Q: A proline stands out on the target, secondary thiamine-phosphate synthase enzyme, where a helix runs beside a strand. How does the starting minibinder meet that site?

Target: MRTTISVTTTRREELVDITAPVREVISRSDLSFQLCSLFVRGATAAIMIQENWDPNIGIDVVSCLQRLVPRGDWLHDRVDGNGDAHIKAGIIGPSETIPLLRGGMMLGTWQNIFLCEFDGPRRNREIVITLL

Starting binder: SNKYFAIEYANLQNPKDAKKAAKEAIKAAKDDGFKLKSEKDDRWVYVSKKGTITITRTGKYVMVRFDEN

Predicted starting complex, target first:
Amino acid sequence: MRTTISVTTTRREELVDITAPVREVISRSDLSFQLCSLFVRGATAAIMIQENWDPNIGIDVVSCLQRLVPRGDWLHDRVDGNGDAHIKAGIIGPSETIPLLRGGMMLGTWQNIFLCEFDGPRRNREIVITLL
Amino acid sequence: SNKYFAIEYANLQNPKDAKKAAKEAIKAAKDDGFKLKSEKDDRWVYVSKKGTITITRTGKYVMVRFDEN
Repeated sequence: MRTTISVTTTRREELVDITAPVREVISRSDLSFQLCSLFVRGATAAIMIQENWDPNIGIDVVSCLQRLVPRGDWLHDRVDGNGDAHIKAGIIGPSETIPLLRGGMMLGTWQNIFLCEFDGPRRNREIVITLL
Repeated sequence: SNKYFAIEYANLQNPKDAKKAAKEAIKAAKDDGFKLKSEKDDRWVYVSKKGTITITRTGKYVMVRFDEN
């Protein structure tokens, strides 16, 4: 089974908790699927499994990446002004795989799924969800 | 098991913006010929011959689901 969800982002850089819409896709599927693959279609966004208890963790992730990959330092900035966004997205990666059991994601209690936006706002960040 | 569905999801800056986005989704459903079936706790269900649209707002989040008949 394969489907796409559309996520709107509202800031240049942010982590968006997408656990709810992913769970909605899984809830409509056959309970026998064993894996959920997530893939963001874009070169300036990424997928991260991270804690959603302390909101400071998302802030720290963005702040850390801003220090490691400063805006304005890259050859690609001559084209689109977003060379840092491409590098950050590549460091984190565009995909995650989550084990499924009886229609439930085998996430730990404090693990959520985040879309990492590095070049927003975007009206339509497409995430491909494949269940196997 | 092979019926089409689609999900749109938005994480807005604040609950006020999420309420506005939900109103826009409601207007789009009405403009596309869907009629209100139920409304409770920031969950709206709209129906037509094409299928069902479910709109949900939670805090600053909005989810719009379409299920084909």

A: The binder's first strand pairs with the target backbone at S6 and T8, placing binder Y9 against that proline, P21. Its fifth strand faces the target helix from A20 to R28. Every structure and effect on binding here comes from a structure prediction model, so each is presumably a reasonable guess, but none is measured.

Q: Each step is compared with the reference, the best design so far. What does the binder edit I7Y do?

A: It ranks far worse than the start. In the first strand, I7 rests against target I5 and E24 and makes a backbone hydrogen bond to S6. With tyrosine, the binder has no reliable predicted placement, perhaps because the ring is too bulky to fit between strand and helix.

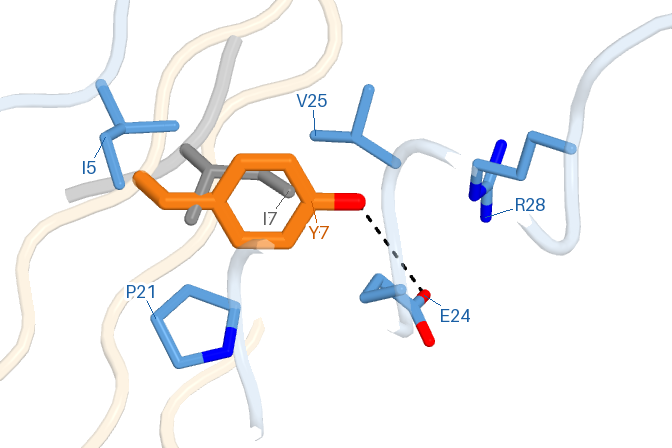
I7Y, with the old side chain gray, the new one orange, and target I5, P21, E24, V25 and R28 blue. Throughout, dashed lines are the polar contacts of just the one model drawn; the text counts only contacts that most of the models share.

Q: What about Q13E, in the loop after that strand?

A: It is predicted to be tolerated, without a gain, so the start remains the reference. Q13 hydrogen-bonds to target T10 and R11, whereas glutamate only grazes them, and binder M63 loses contact with target A20. The contacts don't explain why these losses cost nothing.

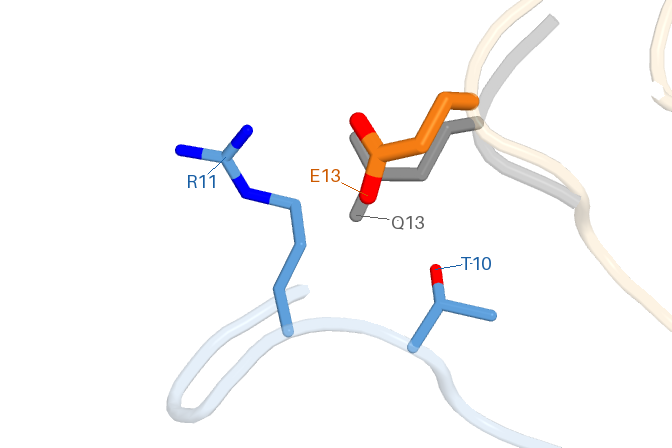
Q13E beside target T10 and R11.

Q: And Y61R, in the fifth strand?

A: The calculation strongly disfavors it. Y61 only brushes target D17, yet the arginine variant cannot be placed with confidence. So light a contact doesn't account for that, though the ring may help support the binder's own sheet.

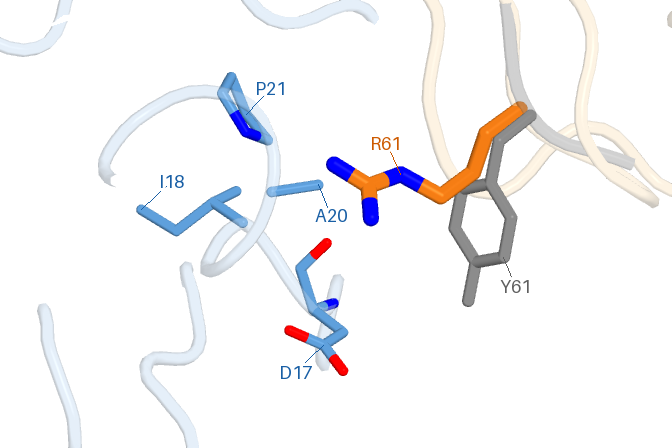
Y61R laid onto the reference pose, with target D17, I18, A20 and P21.

Q: How does D67L fare, farther along that strand?

A: It ranks about the same and is not kept. D67 forms a salt bridge with target R28, and leucine leans against that arginine instead. Arginine has a hydrocarbon stem as well as a charged tip, so one kind of contact plausibly substitutes for the other.

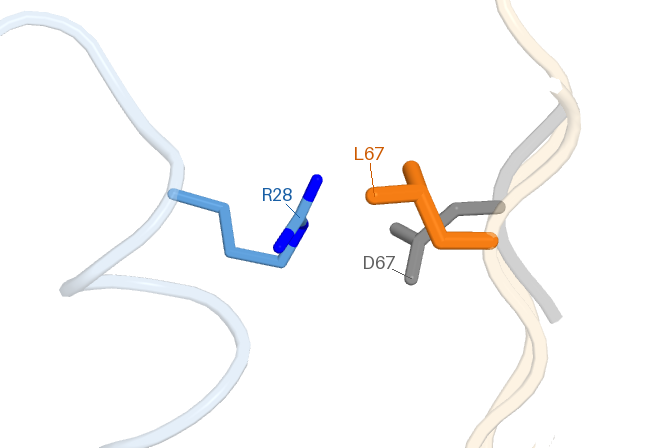
D67L next to target R28.

Q: Back in the first strand, what does I7M do?

A: This variant is predicted to bind more weakly. Methionine is hydrophobic too, but no dependable arrangement replaces the fit of I7 against target I5 and E24. Isoleucine branches close to the backbone, which suits a strand, and a longer, more flexible chain may hold the pairing less well.

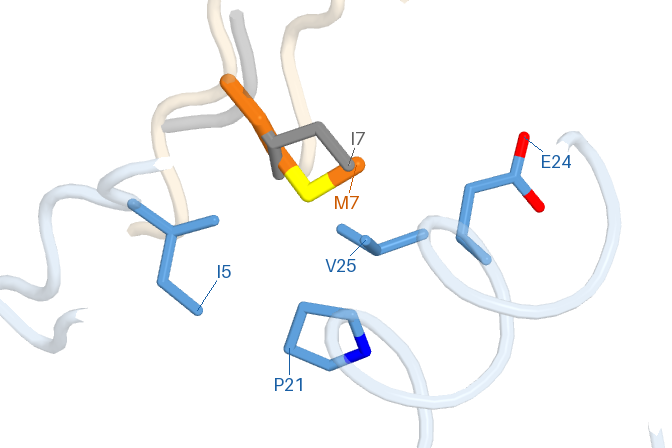
I7M among target I5, P21, E24 and V25.

Q: And I7K?

A: It ranks far lower, leaving the reference unchanged. Lysine could in principle pair with target E24, but the prediction settles on no trustworthy complex. Together, tyrosine, methionine and lysine suggest that this position needs a compact, nonpolar shape.

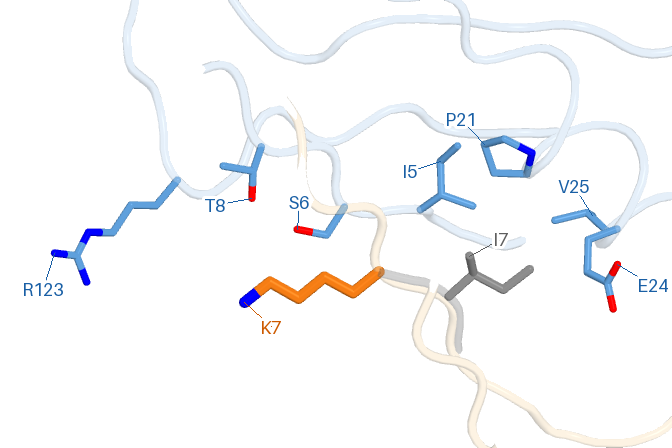
I7K superimposed on the reference pose, with target I5, S6, T8, P21, E24, V25 and R123.

Q: What happens with N11S, near the end of the first strand?

A: It is predicted to bind much more tightly and becomes the reference. N11 simply lies against target V16. Serine keeps that contact, pairs its backbone with target T8, makes a backbone hydrogen bond to T10 and also hydrogen-bonds to E14.

Elsewhere, binder Q13 adds a backbone hydrogen bond to target R11, and binder Y61 now meets target V16 and bonds to the backbone of D17, although binder F5 loses target T3. A smaller side chain probably lets this end of the strand settle closer to the target.

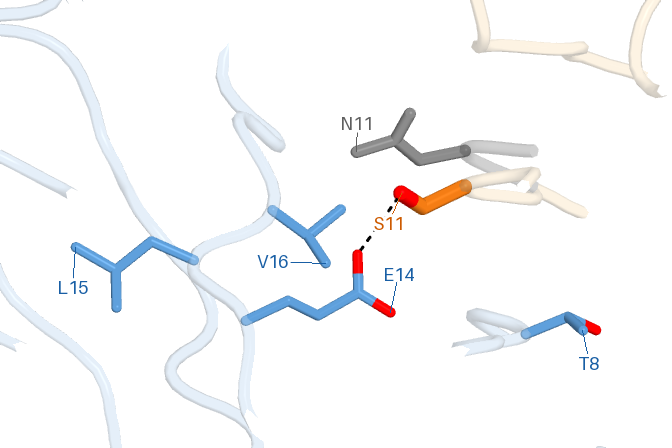
N11S with target T8, E14, L15 and V16.

Q: With S11 carried forward, how does Y9R do?

A: It is predicted to be severely damaging. Y9 sits in the middle of the paired strand, its backbone bonded to target S6 and T8. Its ring covers target V7, I18 and P21, and its hydroxyl reaches the backbone of D17. Arginine leaves the docking uncertain, presumably because a flexible, charged chain is a poor cover for that nonpolar patch.

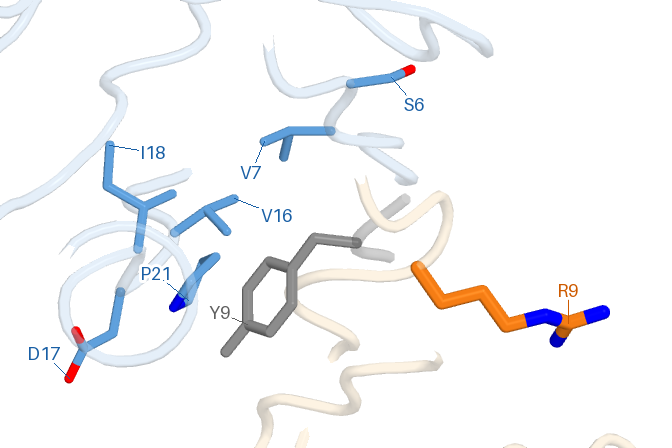
Y9R amid target S6, V7, V16, D17, I18 and P21.

Q: What does S11A change?

A: The ranking holds about level, and serine stays. Alanine loses the hydrogen bond to target E14 but retains the backbone bonds to T8 and T10 and the contact with V16. This suggests that serine's advantage over asparagine comes mainly from its small size, with little owed to the hydroxyl.

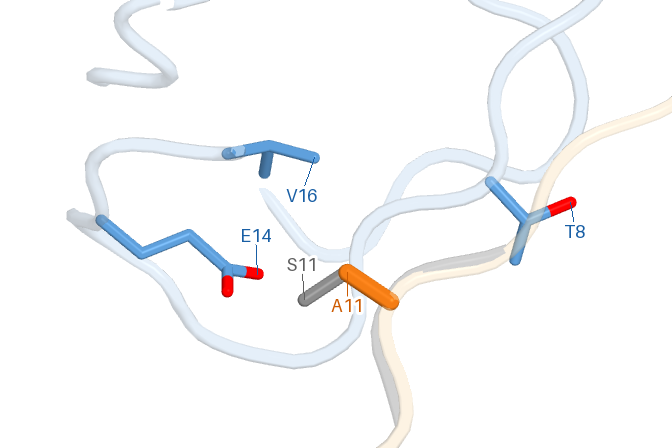
S11A near target T8, E14 and V16.

Q: How about E8L, also in the first strand?

A: This step is neutral in the calculation and is not adopted. Either side chain only skims target S6. Binder F5 regains target T3, while binder A10 loses its contact with target T8. Side chains alternate sides along a strand, so position 8 probably points away from the surface that binder I7 and Y9 engage.

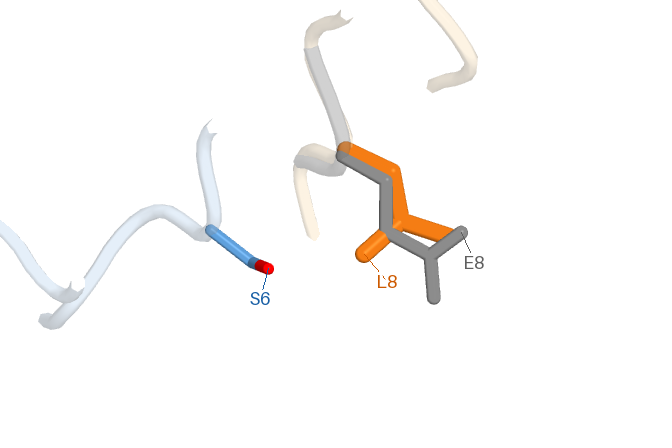
E8L beside target S6.

Q: And Q13W, in the loop?

A: It ranks much worse. In the reference, Q13 lies along target T10 and R11, hydrogen-bonding to the backbone of T10 and to R11. With tryptophan, no convincing binding geometry emerges. Since the similarly sized glutamate is tolerated in the starting design, bulk seems a likelier cause than the loss of the amide.

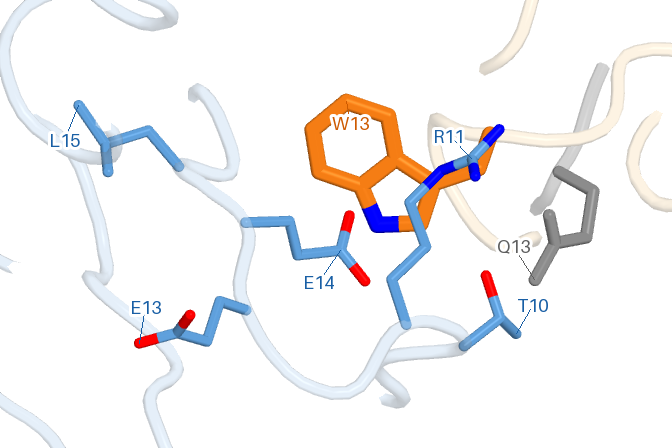
Q13W overlaid on the reference pose, with target T10, R11, E13, E14 and L15.

Q: What does Y9I do?

A: It ranks lower, so tyrosine remains. Isoleucine preserves the backbone pairing with target S6 and T8 and still touches V7 and P21, but gives up I18 and the hydrogen bond to the D17 backbone. A nonpolar residue evidently does less harm than arginine, while tyrosine's reach and hydroxyl appear to complete the fit.

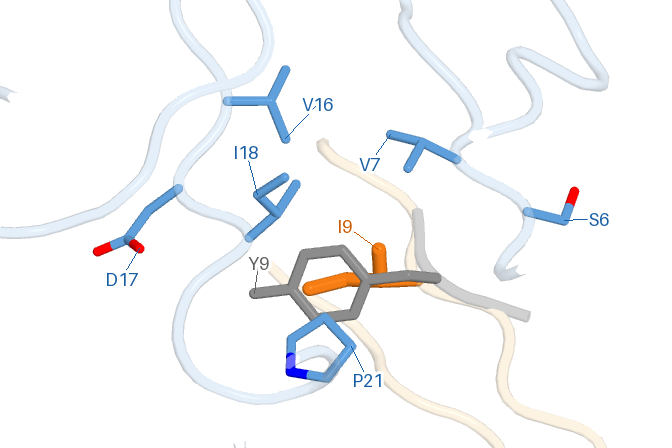
Y9I with target S6, V7, V16, D17, I18 and P21.

Q: Returning to the fifth strand, what about D67E?

A: Predicted binding is essentially unchanged, and D67 stays. The longer acid keeps the salt bridge to target R28, while binder A10 slips off target T8. With leucine also tolerated, position 67 looks permissive.

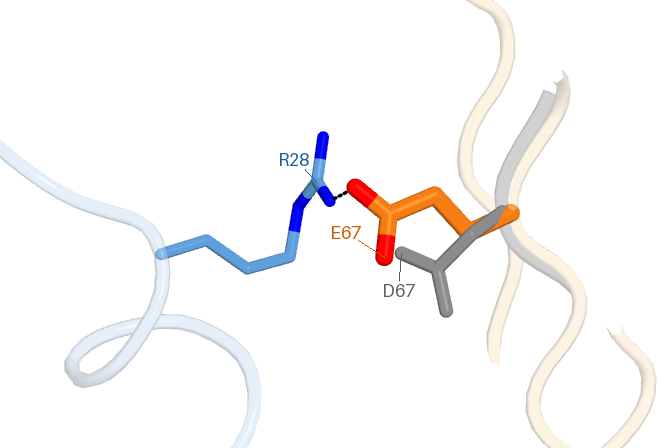
D67E facing target R28.

Q: How does R65V fare, on the same strand?

A: It is predicted to be advantageous and joins N11S in the reference. R65 forms a salt bridge with target E24 but also sits near the positive charge of target R28. Valine hardly reaches either, while binder F5 gains contact with target T3 and binder I7 with target V25. Relief of charge repulsion, along with valine's preference for strands, may outweigh the lost salt bridge.

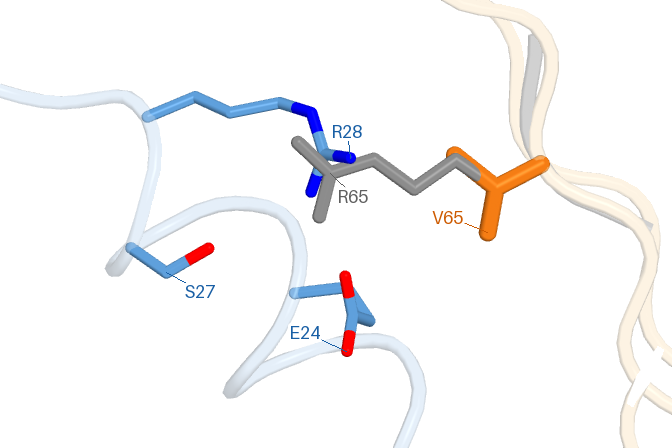
R65V opposite target E24, S27 and R28.

Q: And M63L, nearby?

A: It is predicted to be tolerated, but brings no improvement and is set aside. M63 spans A20, P21 and E24 on the target helix. Leucine keeps P21 and E24, and binder Y9 picks up a contact with target D17. Leucine seems long enough to do most of methionine's work.

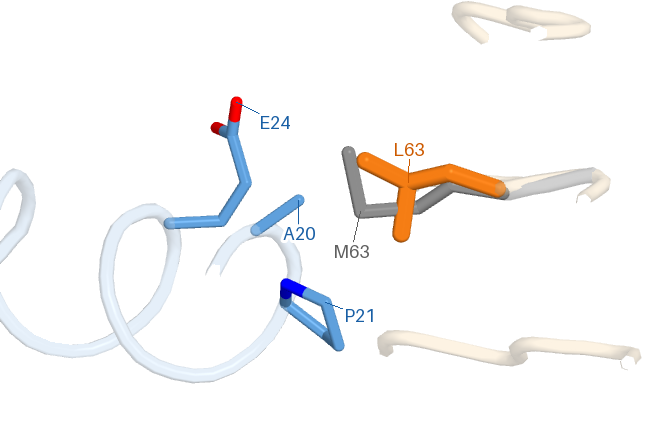
M63L against target A20, P21 and E24.

Q: What happens with L12K, just past the first strand?

A: It is predicted to bind far more weakly. L12 makes only glancing contact with target T10, and lysine has no lasting contact at all. The losses fall elsewhere: binder S11 and Q13 each lose a hydrogen bond to target T10, and binder I7 parts from target V25. Leucine may hold the loop in shape, or a positive charge may be unwelcome near target R11.

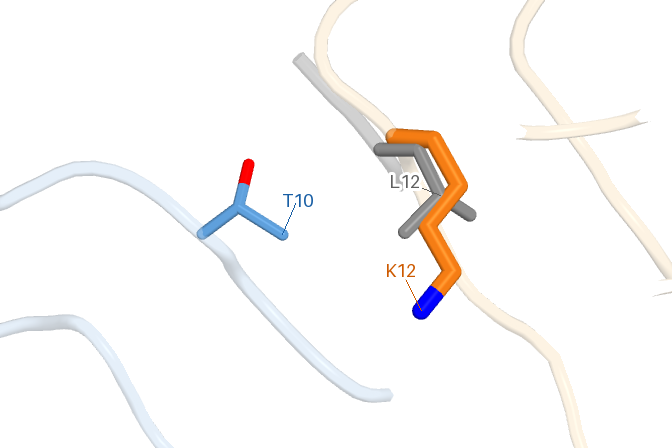
L12K near target T10.

Q: And M63V, in the fifth strand?

A: It is heavily disfavored by the calculation. Valine keeps none of methionine's steady contacts with target A20, P21 and E24, and binder Y61 comes away from target V16. Given that leucine is tolerated, valine is probably too short to reach the helix.

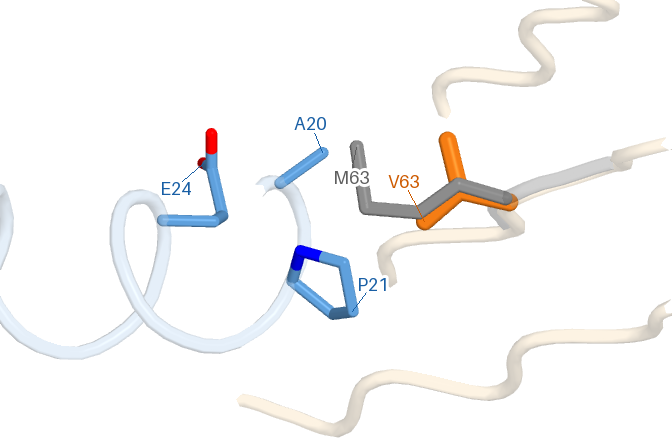
M63V across from target A20, P21 and E24.

Q: Which design ranks highest overall?

A: The one carrying N11S and R65V, which ranks far better than the start and has a confidently predicted interface.

Its sequence is: SNKYFAIEYASLQNPKDAKKAAKEAIKAAKDDGFKLKSEKDDRWVYVSKKGTITITRTGKYVMVVFDEN

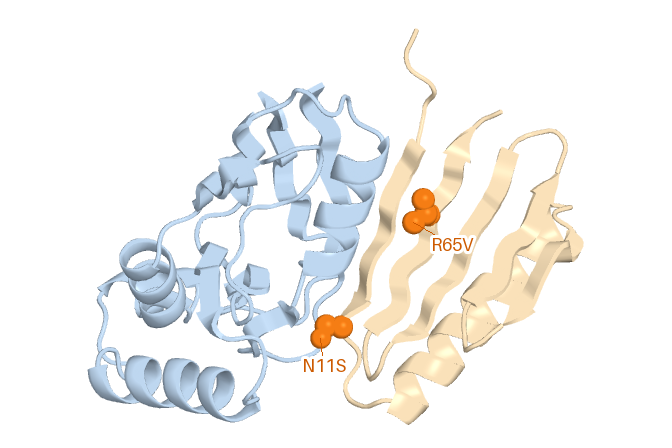
The whole final complex, with the target pale blue, the binder pale orange, and the side chains from N11S and R65V as orange spheres.

Q: So what does this target want from a binder?

A: The predictions favor a strand that pairs with the target backbone at S6 and T8 through binder positions 7, 9 and 11. Position 7 does best with compact, branched isoleucine, position 9 with a tyrosine that covers target P21 and bonds to the D17 backbone, and position 11 with something small, either serine or alanine. Binder F5 adds packing at one end, though no edit tests it. At the other, binder L12 appears to support the loop from which Q13 meets target T10 and R11.

On the binder's fifth strand, the predictions favor tyrosine at 61, a nonpolar side chain with the reach of methionine or leucine at 63, and valine over arginine at 65, near target R28. Binder positions 8 and 67 accept the alternatives tried.

The calculation disfavors bulky rings at binder positions 7 and 13, methionine at 7, asparagine at 11, shortening 9 to isoleucine or 63 to valine, and the positive charges tried at 7, 9, 12 and 61.